The starting design was a nanobody set against thymidylate synthase from Chloroflexota, possibly a single domain of that protein.

Target sequence: MNALSNNIGAPDITAQSIITATPNQVSSTLGEEAAILDPEQGEYYGLDEVGALIWNTIQQPATVAAICAVVMAEYDVEPAECEADVIALVSELHNAGLVEVK

Starting nanobody: QVQLVETGGGLVQAGGSLRLSCAASGNTDGINQMGWYRQAPGKQRELVAAIDSDGDTDYADSVQGRFTISRDNAKNAVYLQMNSLTPEDTAVYFCNARELLVPSISFYKFYWGQGTQVTVSS

All structures and outcomes here were computed, and none was confirmed by experiment. Residues are numbered sequentially along each chain, not by an antibody scheme.

The nanobody made its contacts through CDR3. Its F107 sat among target Y45, L47, L89, E92 and L93, between a strand and a helix. Binder Y108 and F110 formed backbone hydrogen bonds with that strand, while V102, S104 and I105 met the helix. Each candidate was built on the reference, the best design up to that point, and compared with it.

## Candidate 1: R98Q+F110V

With R98Q+F110V, the starting design was predicted to be outperformed as a binder. Binder position 98 had no stable target contact before or after. V110 kept the backbone hydrogen bond to target Y44 and the packing on Y44 and Y45. Valine suits an extended strand, but the contacts did not explain the gain or assign it to either mutation. Both were carried forward.

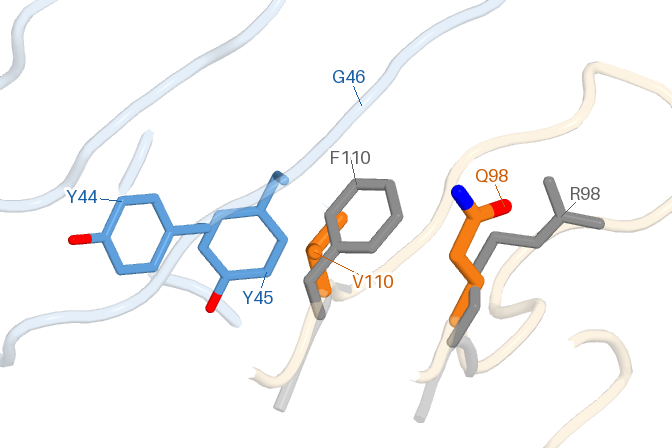
F110V and R98Q with target Y44, Y45 and G46, old side chains in gray, new ones in orange and target residues in blue. Only one of the repeated predictions is pictured each time, with dashes for its possible hydrogen bonds; the text follows the consensus of the predictions, so the two can differ.

## Candidate 2: N32R+S106G

The N32R+S106G variant was modelled as a stronger binder than the reference. Position 32, in CDR1, still made no lasting contact. S106 had hydrogen-bonded to and packed on target D48; G106 bonded to it backbone to backbone, and binder I105 gained target V50. Glycine may have let the loop settle closer, though neither mutation was tested alone. This became the reference.

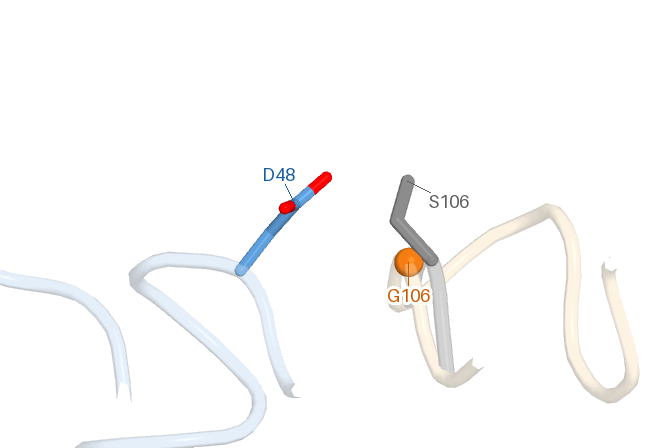
S106G beside target D48.

## Candidate 3: G106N+F107L

G106N+F107L was predicted to impair binding severely. The model could not place the nanobody reliably, so no new contacts could be read. The pair removed both the glycine at target D48 and the aromatic ring between strand and helix, and either loss could have mattered. The reference stood.

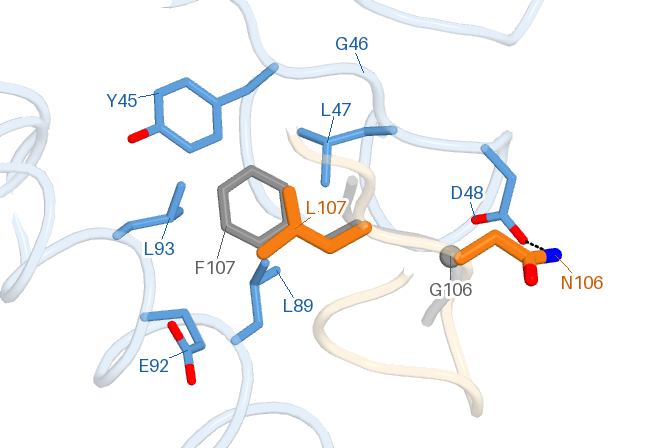
F107L and G106N with target Y45, G46, L47, D48, L89, E92 and L93.

## Candidate 4: D56S

Under D56S, the computed affinity stayed about level. Neither aspartate nor serine at this CDR2 position engaged the target, consistent with a charge too remote to matter. The mutation was not kept.

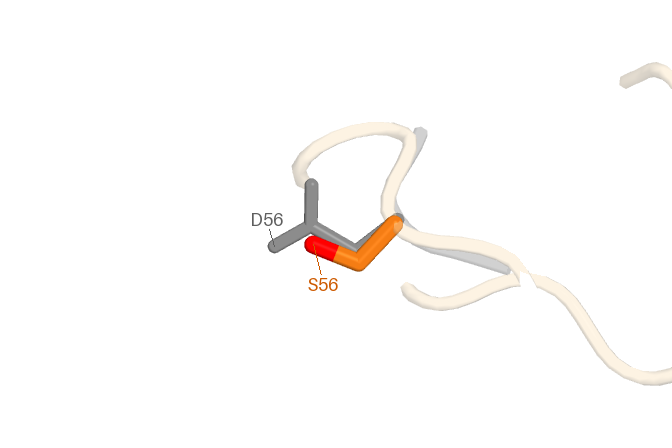
D56S, with no target residue near enough to draw.

## Candidate 5: S104K

With S104K, the reference was expected to be roughly matched. Serine had hydrogen-bonded to target D85; lysine packed on D85 and formed salt bridges with it and E81. Exposed salt bridges often barely repay the cost of shedding water and ordering a long side chain, which may have applied here. S104 stayed.

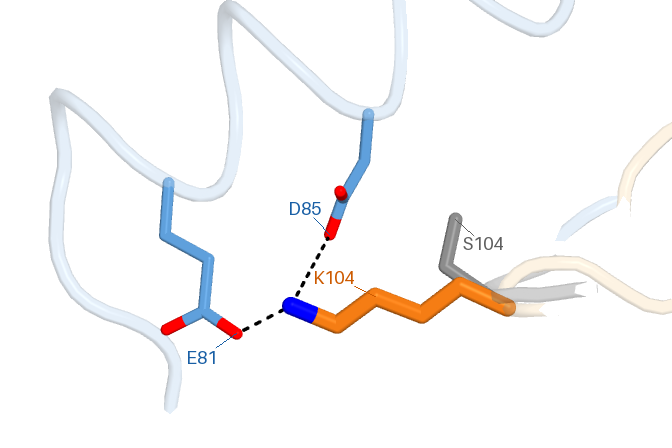
S104K with target E81 and D85.

## Candidate 6: G106F

The G106F variant was a weaker binder than the reference in the prediction. Phenylalanine packed on target D48 but gave up the backbone hydrogen bond, and binder I105 lost target V50. A bulky ring probably kept this stretch of loop from seating closely, so glycine was retained.

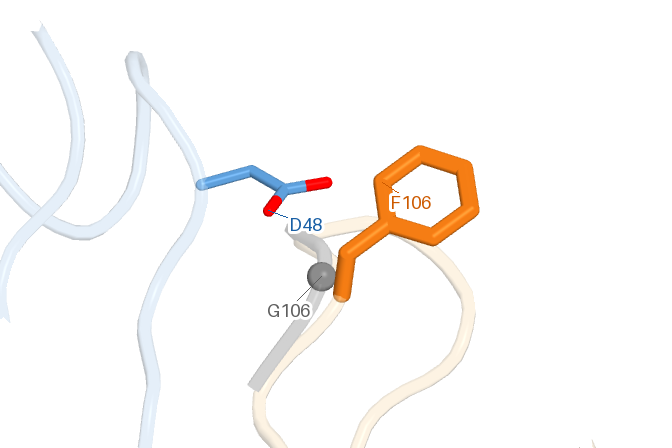
G106F beside target D48.

## Candidate 7: Y108V+V110F

Y108V+V110F was computed to impair binding. V108 kept the backbone bond to target G46 but lost tyrosine's packing there, while the restored F110 made the same contacts as valine. The loop also shifted: target D48 bonded to binder I105 instead of G106, binder V102 left target L89, and binder L101 reached target E92. The cost could not be divided between the mutations, and both were dropped.

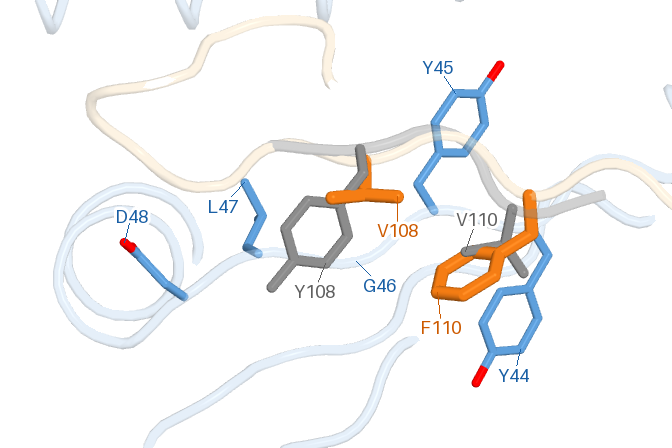
Y108V and V110F with target Y44, Y45, G46, L47 and D48.

## Candidate 8: Y108L

Under Y108L, the predicted affinity fell. Leucine also held the backbone bond to target G46 without packing on it. Binder G106 lost its bond to target D48, and binder V110 lost target Y45. A flat ring can lie against glycine's exposed backbone, and tyrosine may have steadied its neighbours that way. Y108 remained.

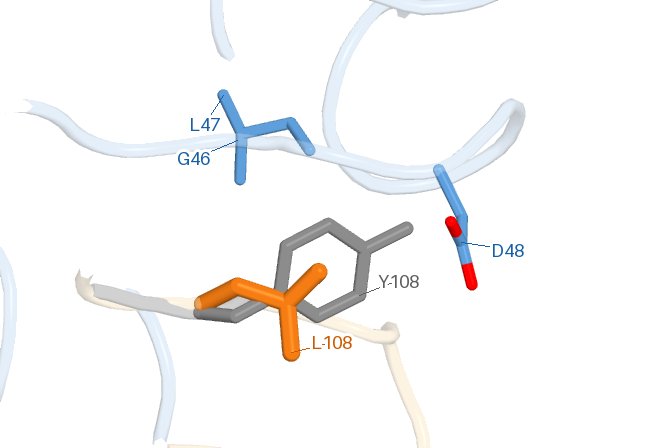
Y108L with target G46, L47 and D48.

## Candidate 9: L101F+Y108F

Against L101F+Y108F, the reference was predicted to remain the better binder. F108 preserved the bond and packing at target G46 and added L47. At binder position 101, leucine's packing on target Y45 gave way to phenylalanine's on E92. Either that exchange or the missing tyrosine hydroxyl could have been responsible, and neither mutation was kept.

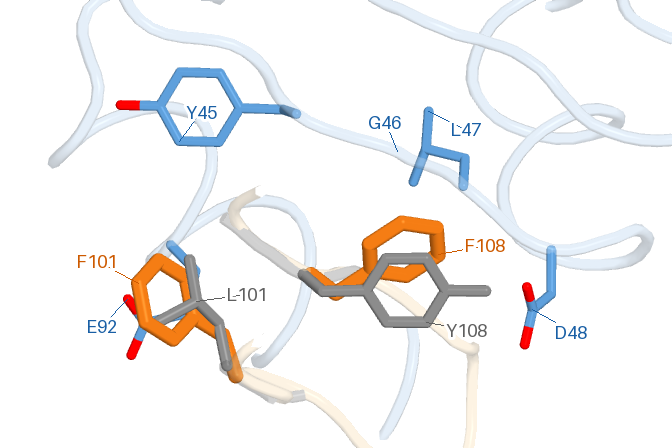
Y108F and L101F with target Y45, G46, L47, D48 and E92.

## Candidate 10: I105V+K109W

The I105V+K109W variant was modelled as weaker than the reference. V105 kept target V50 and L89, lost D85 and gained a backbone bond to G51. W109 still packed on target E43 and Y45 but could not form lysine's salt bridge to E43. Binder R32 gained a salt bridge to target D48, apparently too little to offset the lost packing or charge. The pair was set aside.

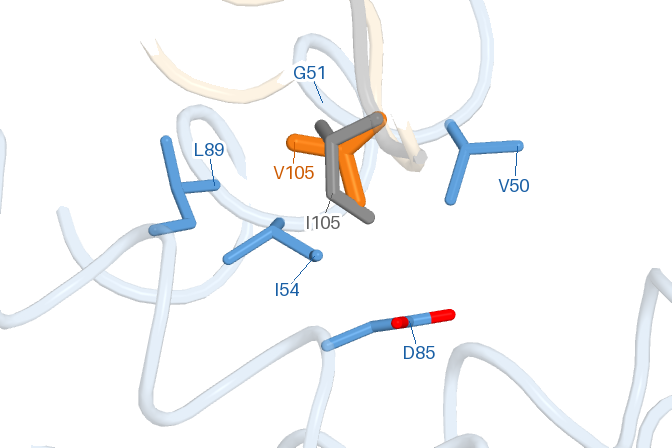
I105V with target V50, G51, I54, D85 and L89.

## Candidate 11: F107S

F107S was predicted to impair binding heavily, and no dependable pose emerged. A small polar serine would leave the hydrophobic space among target Y45, L47, L89 and L93 unfilled, suggesting that the ring anchored the loop. The reference was unchanged.

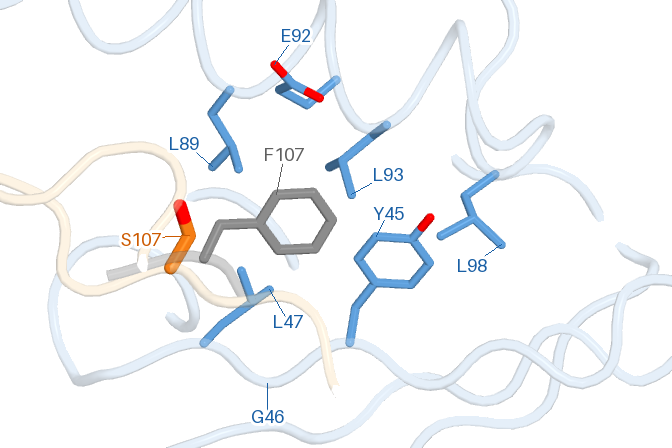
F107S with target Y45, G46, L47, L89, E92, L93 and L98.

## Candidate 12: F107L+Y108S

Under F107L+Y108S, the computed affinity dropped sharply, and the nanobody's placement was uncertain. Both adjacent rings were gone, one from the pocket beside target L47 and one from above target G46. The smaller replacements presumably covered too little surface, and were discarded.

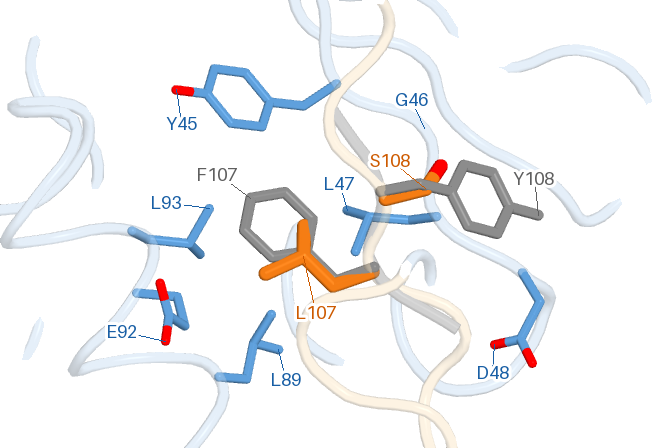
F107L and Y108S with target Y45, G46, L47, D48, L89, E92 and L93.

## Candidate 13: V102L+F107R

Against V102L+F107R, the reference was expected to be the far better binder. The variant had no trustworthy pose. V102 had rested on target A88, L89 and E92, where leucine might crowd, and arginine would bring a charge into the largely nonpolar pocket that F107 had filled. Their effects could not be separated, and neither went forward.

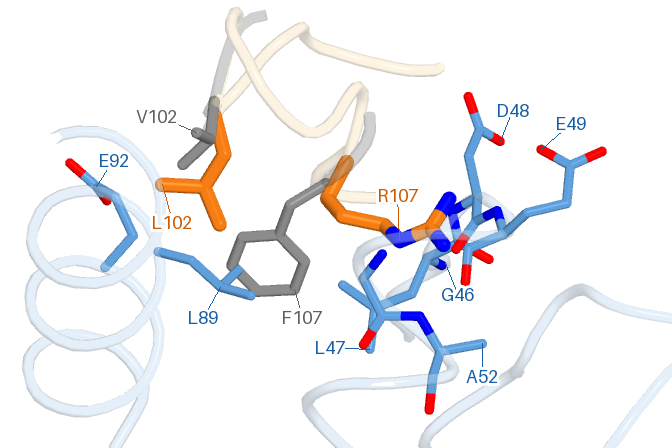
F107R and V102L, laid onto the earlier design's pose, with target G46, L47, D48, E49, G51, A52, L89 and E92.

## Candidate 14: F107L

The F107L variant was predicted to be a much weaker binder. Leucine still reached target L47, L89, E92 and L93 but missed Y45, and binder V102 lost target L89. Hydrophobicity alone seemed insufficient without a ring spanning strand and helix. This mutation could by itself have accounted for the losses in candidates 3 and 12. F107 stayed.

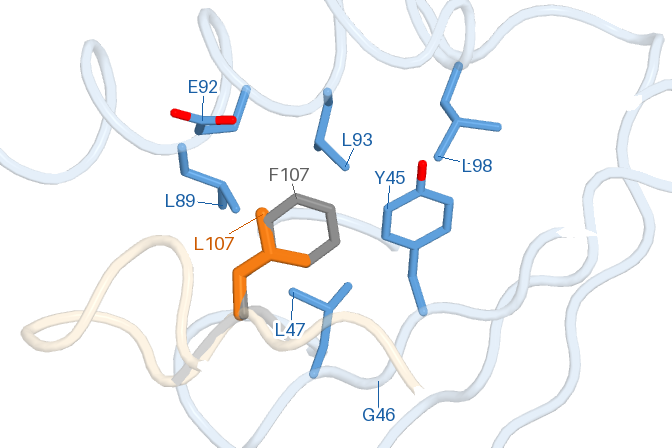
F107L with target Y45, G46, L47, L89, E92, L93 and L98.

## Candidate 15: E99K

E99K was computed to improve binding. Neither residue at this CDR3 position held a steady target contact, but binder R32 gained a salt bridge to target D48. Reversing the charge may have eased repulsion from the acidic site or freed R32 to reach it. The same bridge had appeared in candidate 10, so it did not guarantee a gain. This became the reference.

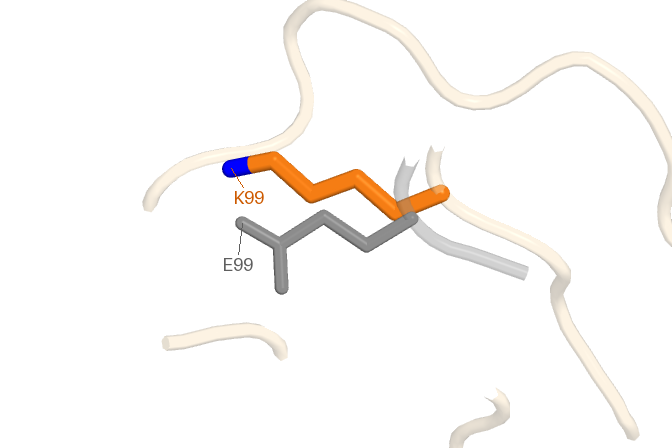
E99K, with no target residue close enough to appear.

## Candidate 16: F107W

Under F107W, the predicted affinity fell steeply, and the model settled on no convincing pose. Tryptophan kept the aromatic character but was probably too large for the space between target Y45 and the helix bearing L89 and L93. It was not adopted.

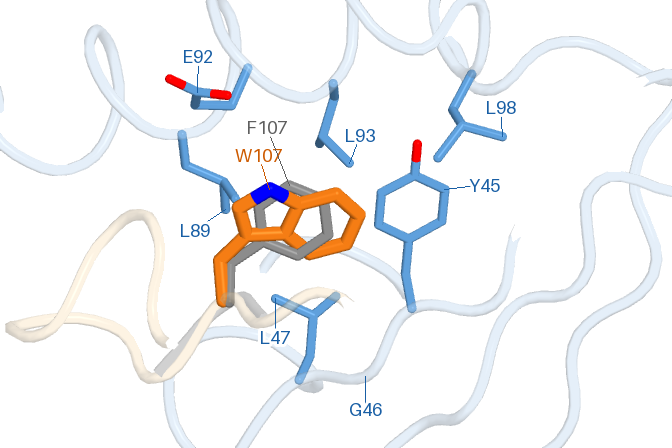
F107W with target Y45, G46, L47, L89, E92, L93 and L98.

## Candidate 17: I105W

Against I105W, the reference was modelled as the better binder. Tryptophan kept target V50 and D85, left L89 and reached I54, C82 and V86, while binder F107 gained target L98. However, binder V102 lost target A88, and binder S104 lost its hydrogen bond to target D85. The larger ring appeared to displace its neighbours from the helix, and I105 was retained.

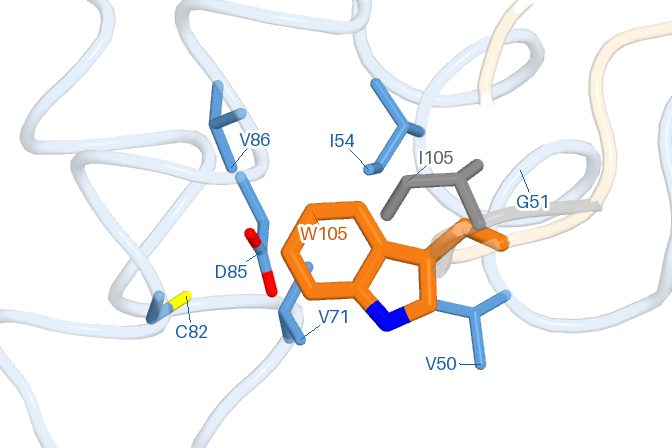
I105W with target V50, G51, I54, V71, C82, D85 and V86.

## The final design

The best design was candidate 15, carrying N32R+R98Q+E99K+S106G+F110V. It was predicted to bind far better than the start, with moderate confidence in the modelled interface. Its framework residue W112 also packed on target Y44.

Final nanobody: QVQLVETGGGLVQAGGSLRLSCAASGNTDGIRQMGWYRQAPGKQRELVAAIDSDGDTDYADSVQGRFTISRDNAKNAVYLQMNSLTPEDTAVYFCNAQKLLVPSIGFYKVYWGQGTQVTVSS

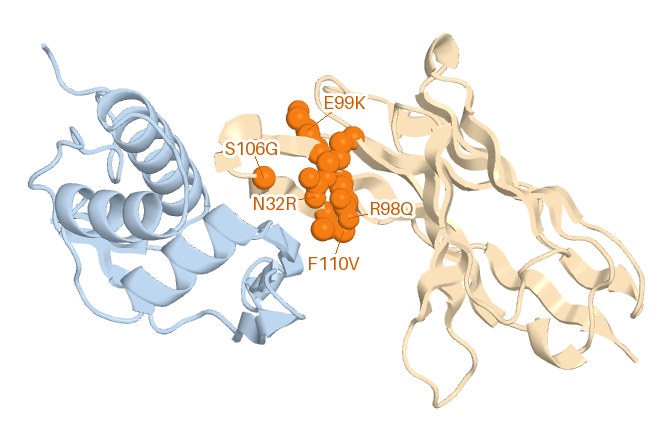
The final complex, with the target in pale blue, the binder in pale orange and side chains that differ from the start as orange spheres.

## What the target wanted

Above all, the predictions favored phenylalanine at binder position 107, in the pocket formed by target Y45, L47, L89, E92 and L93. Every replacement tried, whether smaller, larger or charged, came with a large predicted loss.

Along the target strand and adjoining loop, they favored backbone pairing: glycine at binder 106 against D48, tyrosine at 108 over G46, and a residue at 110 bonded to Y44, where valine served. Binder K109 supplied a charge opposite target E43. Against the helices, the best design kept medium-sized aliphatic residues at binder 102 and 105, with another at 101 by target Y45 and E92, although only 105 was varied alone.

The predictions also favored lysine over glutamate at binder 99, near this acidic site, but extra salt bridges from 104 brought no clear benefit. They argued against bulky rings at 105 or 106, an aliphatic residue at 108, and new contacts gained by unseating the rest of the loop.